Engineer: The binder covers a largely helical, hydrophobic surface, dotted with lysines and arginines, on an LPXTG cell wall anchor domain-containing protein from Flavobacteriia.

The target sequence is: MTKFWKFFEYAYLVIAVVLFVDGFTRLNTEPQKAYLIIGFGVLAIFMYFFKKRMRKRFEERNTNQNQ

The starting 94-residue minibinder is: SPLLKDIKEALEPQGVTATLIFNFIVAEGGPPSLAQKTLHFILKVNLSEVEFMLKEVKEIEKDEPDKELVEEIKGMLEYQSISLKFMINYIENN

Modelled complex:
Amino acid sequence: MTKFWKFFEYAYLVIAVVLFVDGFTRLNTEPQKAYLIIGFGVLAIFMYFFKKRMRKRFEERNTNQNQ
Amino acid sequence: SPLLKDIKEALEPQGVTATLIFNFIVAEGGPPSLAQKTLHFILKVNLSEVEFMLKEVKEIEKDEPDKELVEEIKGMLEYQSISLKFMINYIENN
Repeated sequence: MTKFWKFFEYAYLVIAVVLFVDGFTRLNTEPQKAYLIIGFGVLAIFMYFFKKRMRKRFEERNTNQNQ
Repeated sequence: SPLLKDIKEALEPQGVTATLIFNFIVAEGGPPSLAQKTLHFILKVNLSEVEFMLKEVKEIEKDEPDKELVEEIKGMLEYQSISLKFMINYIENN
């Protein structure tokens, strides 16, 4: 269970890096598309934090069952 | 329940983000770029997470006193699951 959550978290970070690199390489040639791609990179980082917060809540609920 | 509130807060921006990603991929046309392939993958990750969350919420439902919140979250998850499957299938067949 935790192995899959960590994999998804790392996937979001890799996705954000790929989108930032691709977006920055297009700034001079396709600025409108580059802007959108960079924006999706920011959203991917935002989604990473939401997913991490939810995983912590799931782990806390499981721990409380063992009191 | 803090967990159910966190799930609800995440689902609204997640749904909007998936729709924006889908529209970007469909609007590009032509051979898939690295950005399009990467965004296609994020939709698949989101679908897997939505299906996992639906299973977890069904377990929580048994002990949750606020049944209205649980039903709202289940509805949101089911809608996003159907929507993501449609988007992914459309991208893969067009």

How do they fit together?

Analyst: The structures and binding effects discussed here are all predicted rather than measured. Binder helix 1 runs along the target from L36 to F58, while helix 2 covers target W5, F8, Y12 and I15. Each design is compared with the reference, the best so far, and every change is in the binder.

Engineer: What does E49S do in helix 2?

Analyst: Predicted binding is unchanged. The glutamate lies against target F8, hydrogen-bonds to Y12 and forms a salt bridge with K51. Serine makes only a hydrogen bond to K51, and the contacts don't explain why that suffices. The start remains the reference.

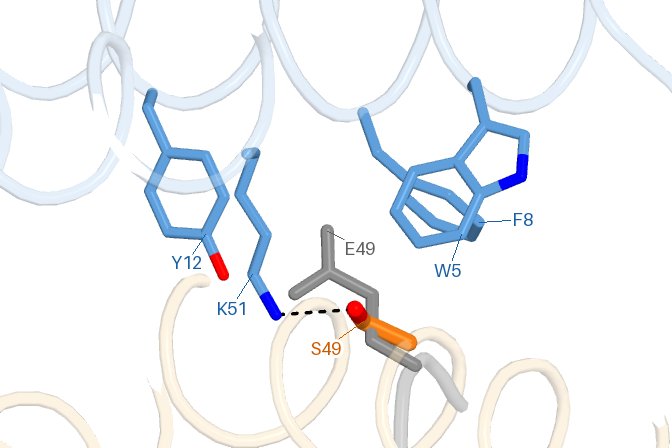
E49S, with the old side chain gray, the new one orange, and target W5, F8, Y12 and K51 blue. Throughout, dashed lines are the polar contacts of just the one model drawn; the text counts only contacts that most of the models share.

Engineer: And Q14E with E56I?

Analyst: The pair is predicted to be tolerated, but a tie is not carried forward. Binder position 14 trades a hydrogen bond to target K51 for a salt bridge, and I56 reaches target W5 as well as F58.

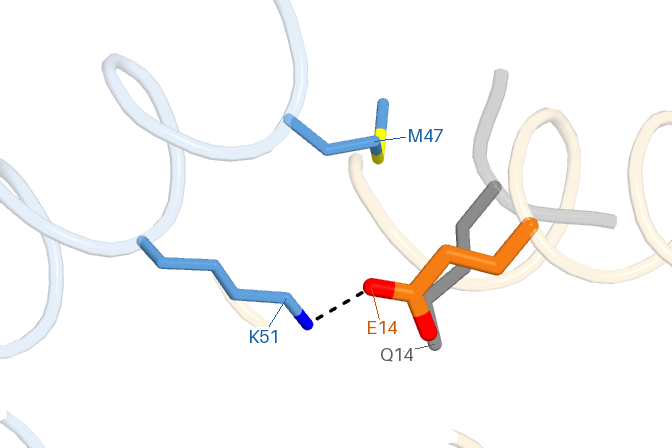
Q14E beside target M47 and K51.

Engineer: How about I7L and I60W?

Analyst: That design ranks about level. Either side chain at binder position 7 touches target M54. Tryptophan adds target F58 to the R61 contact, while binder D6 loses its salt bridge to target R53, so gains and losses may cancel.

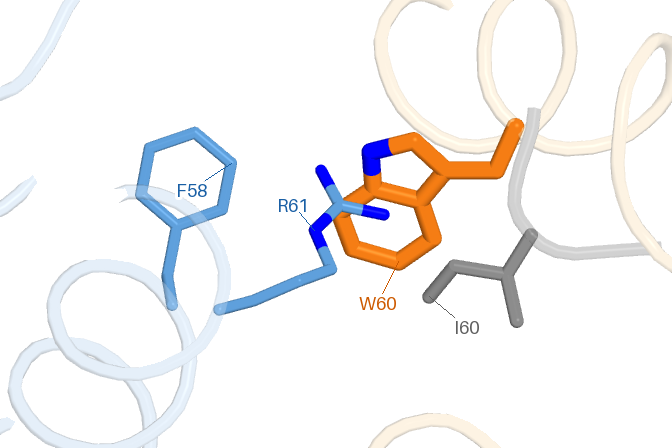
I60W beside target F58 and R61.

Engineer: What comes of F24Y with F52M?

Analyst: Predicted binding holds steady. Tyrosine keeps target L36 and F40 but loses I37, while the flexible methionine extends beyond target W5 to F4 and F8.

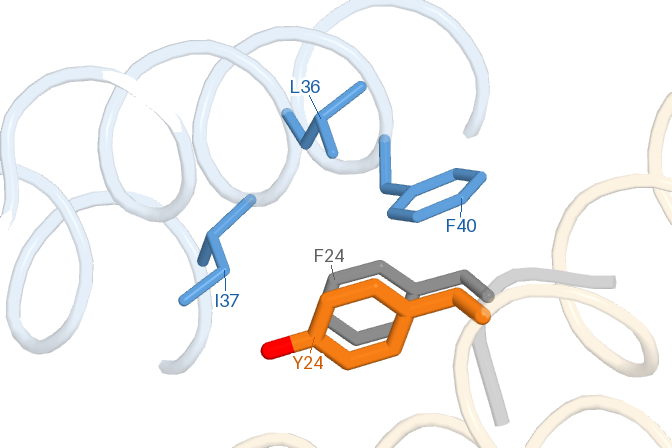
F24Y with target L36, I37 and F40.

Engineer: And T17F with F24R, both in helix 1?

Analyst: These are predicted to be tolerated. Threonine touches only target L43, whereas phenylalanine adds F40, A44 and M47. Arginine loses target I37 and brings a positive charge near K33, possibly offsetting the extra packing.

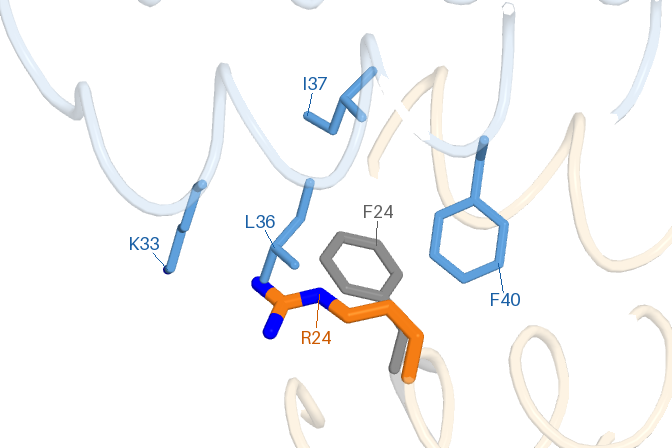
F24R with target K33, L36, I37 and F40.

Engineer: What about A10T and P13F on that helix?

Analyst: The modelled interface improves, and this becomes the reference. Threonine adds target F50 and K51 to alanine's M54 contact. Phenylalanine covers target L43, F46, M47 and F50, where proline meets only F50. Burying this hydrophobic patch and removing a helical proline could both help, though neither change is tested alone.

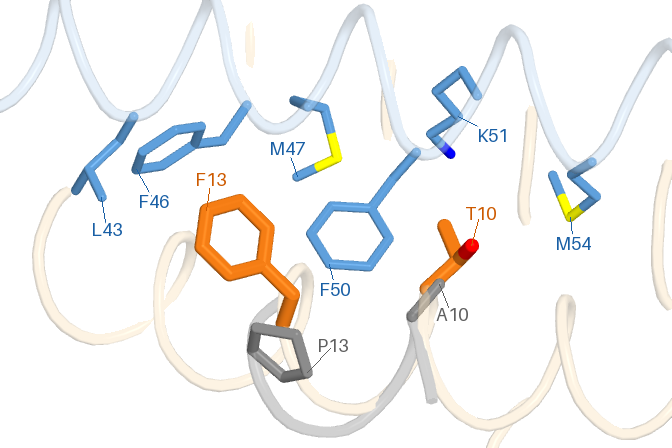
A10T and P13F with target L43, F46, M47, F50, K51 and M54.

Engineer: How do A35H and E49I fare?

Analyst: They rank alongside the reference, which stays. Histidine retains alanine's contact with target I37 and hydrogen-bonds to D22. Isoleucine still rests against target F8, Y12 and K51, without glutamate's polar bonds.

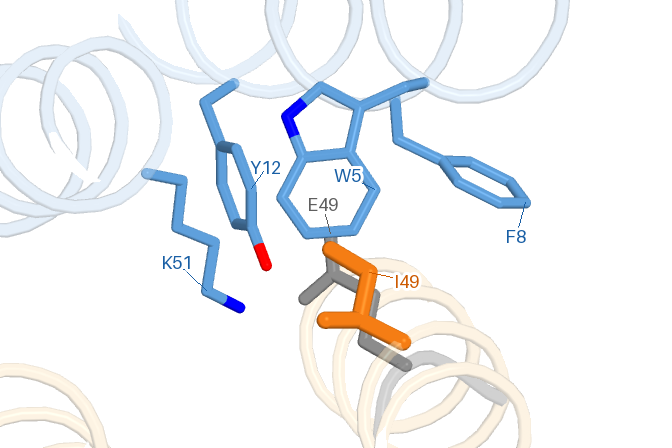
E49I with target W5, F8, Y12 and K51.

Engineer: What happens with I42E in helix 2?

Analyst: Predicted binding is improved, and the change is kept. In the reference, isoleucine touches only target I15, while glutamate also reaches Y12. Its polar tip may suit the surroundings of that tyrosine, but no hydrogen bond or salt bridge appears to explain the gain.

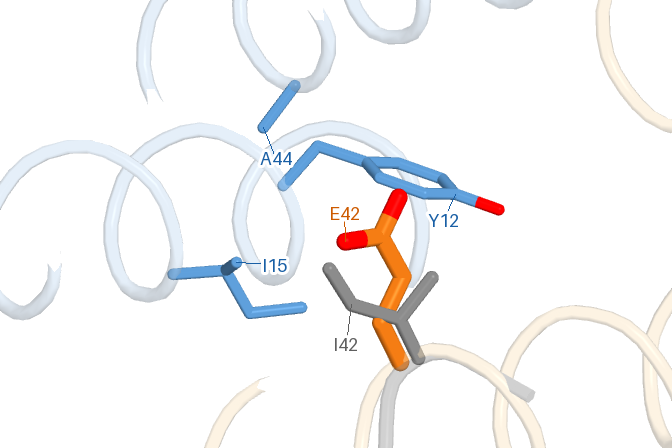
I42E with target Y12, I15 and A44.

Engineer: And L39K, a turn away?

Analyst: This is predicted to be damaging, so leucine stays. Both side chains contact target L19 and F40, and lysine even hydrogen-bonds to the F40 backbone. That bond probably cannot repay the cost of burying a charge among hydrophobic residues.

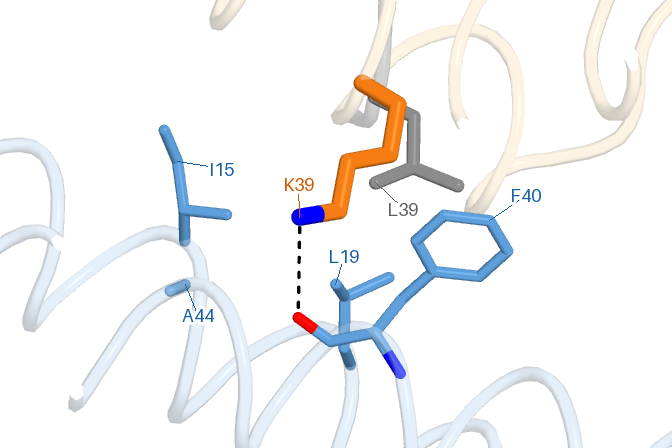
L39K with target I15, L19, F40 and A44.

Engineer: What does T10Y do?

Analyst: It ranks lower and is dropped. Tyrosine keeps threonine's partners, adds target M47 and hydrogen-bonds to Y12. However, binder I7 loses target M54 and F58, and binder L3 loses target R61, suggesting that the bulky ring displaces the start of helix 1.

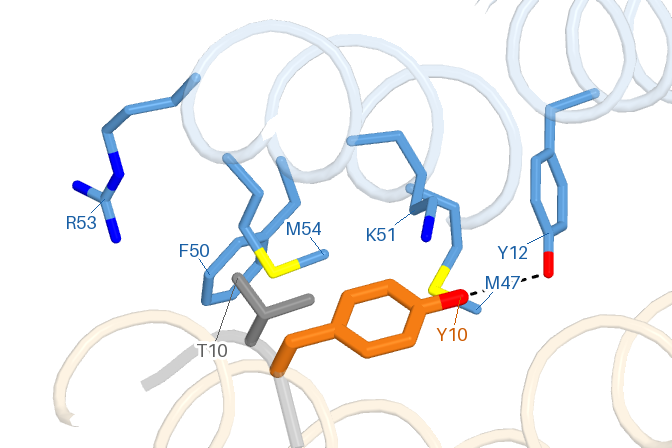
T10Y with target Y12, M47, F50, K51 and M54.

Engineer: How about S33A with F52I?

Analyst: The pair is predicted to be advantageous and joins the reference. Serine only grazes target R26, and alanine has no steady partner. Binder position 52 shifts from target M1, F4 and W5 to W5 and F8. In the binder's loop, P32 gains target R26, and the G30 backbone bonds to target K33, which loses its salt bridge with binder E28. The loop may sit better, but the credit cannot be divided between the changes.

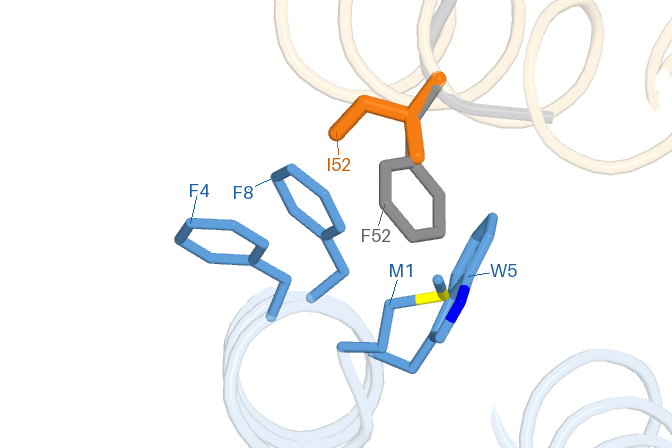
F52I with target M1, F4, W5 and F8.

Engineer: And L3I, near the start of helix 1?

Analyst: Predicted binding is unchanged, so leucine remains. Both isomers lie against target R57 and F58, which seem indifferent to the branching.

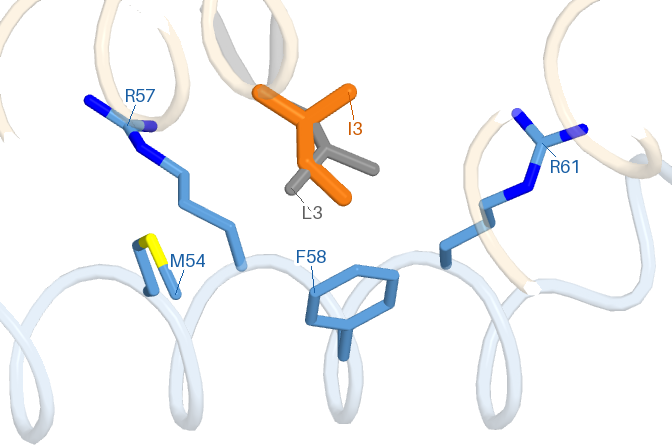
L3I with target M54, R57, F58 and R61.

Engineer: What follows from E49D and D63E?

Analyst: The design ranks about the same. Both helix 2 acids keep their polar bonds despite the altered lengths, position 49 to target Y12 and K51, and position 63 to target R61 and Q65. The shorter aspartate gives up packing against target W5 and Y12.

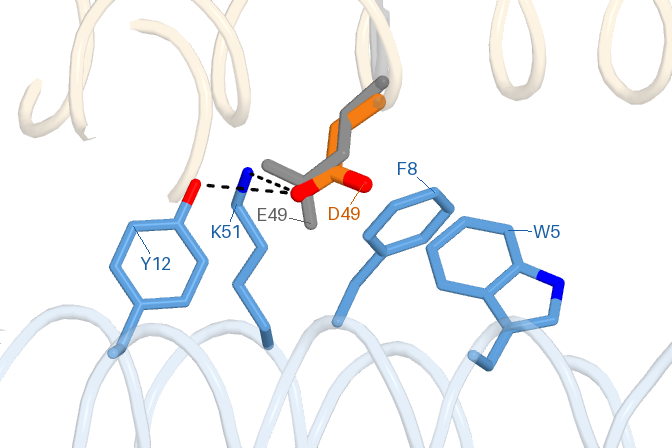
E49D with target W5, F8, Y12 and K51.

Engineer: Suppose S48M accompanies E49S?

Analyst: They are predicted to be tolerated, leaving the reference in place. Binder position 48 touches target F8 either way. Binder S49 keeps target F8 and hydrogen-bonds to K51 but loses W5 and Y12, again suggesting that glutamate's fuller network is dispensable.

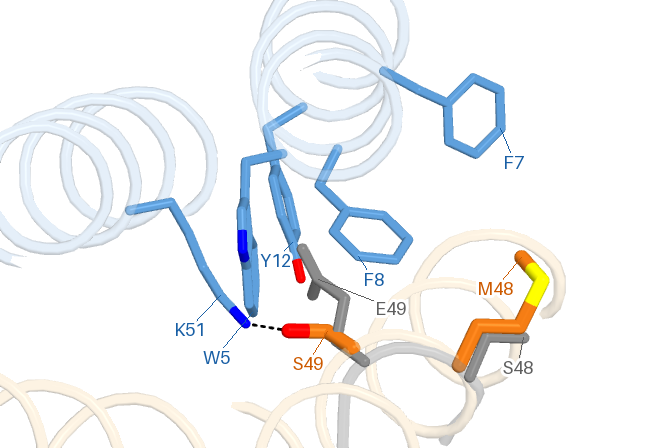
E49S and S48M with target W5, F7, F8, Y12 and K51.

Engineer: What about E42V?

Analyst: Predicted binding is reduced, so glutamate stays. Valine holds target I15 but loses Y12, and binder V45 and S48 lose target Y12 and F8, respectively. As with isoleucine, a branched hydrophobic side chain seems a poorer fit here.

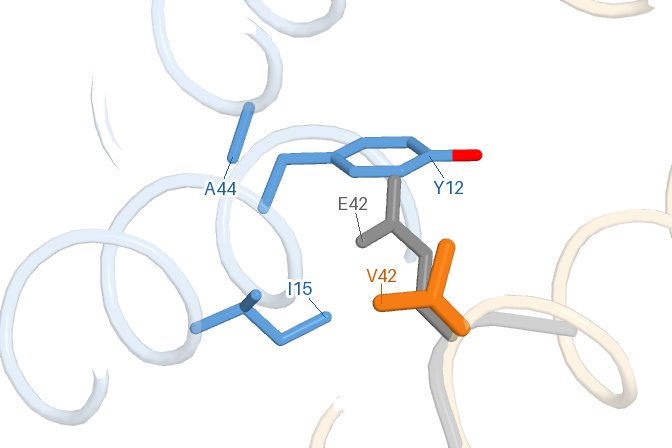
E42V with target Y12, I15 and A44.

Engineer: And P32A with E42F?

Analyst: The modelled interface deteriorates, and neither is kept. Phenylalanine adds target A44 to Y12 and I15, but alanine merely brushes target R26, where the loop's proline rests on R26 and I37. A looser loop, an oversized ring or both could be responsible.

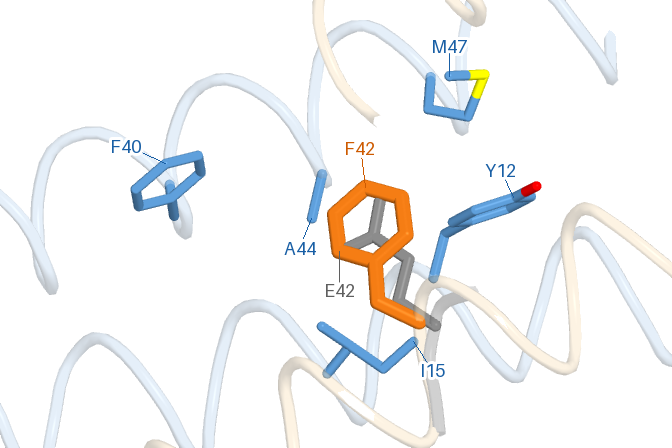
E42F with target Y12, I15, F40, A44 and M47.

Engineer: How do F41Y and E56Y compare?

Analyst: They rank lower and are set aside. Both helix 2 positions keep their partners, target I15 for 41 and target M1 and F58 for 56. Elsewhere two salt bridges form, but binder I7, T10 and F24 lose target F58, M54 and I37, respectively. That lost packing may matter more.

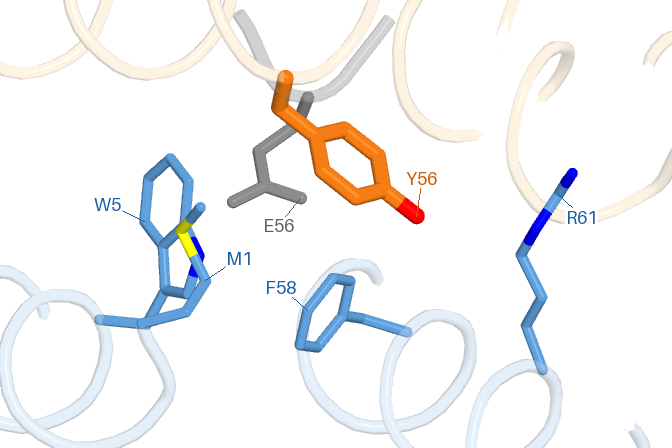
E56Y with target M1, W5, F58 and R61.

Engineer: And F41W with E56D?

Analyst: Predicted binding is unchanged, and the reference stands. Tryptophan reaches target A11 as well as I15, while the shorter aspartate keeps target F58 and loses M1.

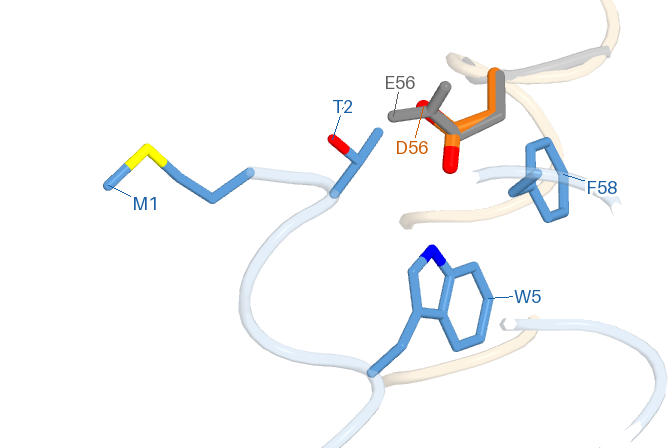
E56D with target M1, T2, W5 and F58.

Engineer: Which design is best overall?

Analyst: The one carrying A10T, P13F, S33A, I42E and F52I, which ranks far higher than the start and has a confidently predicted interface.

Its sequence is: SPLLKDIKETLEFQGVTATLIFNFIVAEGGPPALAQKTLHFELKVNLSEVEIMLKEVKEIEKDEPDKELVEEIKGMLEYQSISLKFMINYIENN

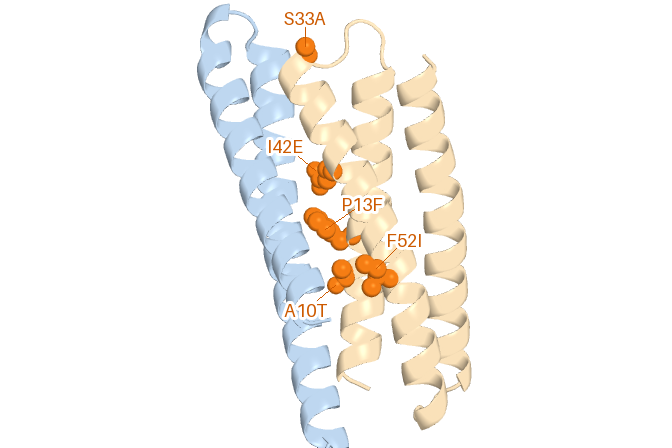
The whole final complex, with the target pale blue, the binder pale orange and side chains that differ from the start as orange spheres.

Engineer: What does this target want from a binder?

Analyst: The predictions favor broad hydrophobic coverage by both helices. On helix 1, they prefer a compact T10 together with an aromatic F13 over the target patch from L43 to M54. On helix 2, they favor leucine at 39 against target L19 and F40, glutamate at 42 beside target Y12 and I15, and isoleucine at 52 against target W5 and F8, in combination with binder A33. The best model also rests its loop on target R26 and K33, and pairs binder acids D6, E9 and D63 with target arginines.

Binder position 49 accepts acidic, small polar or hydrophobic side chains in these designs. The predictions argue against lysine at 39, tyrosine at 10, valine or isoleucine at 42, and the pairs P32A with E42F and F41Y with E56Y. Extra contacts at one position are no guarantee of better predicted binding, especially when packing is lost elsewhere.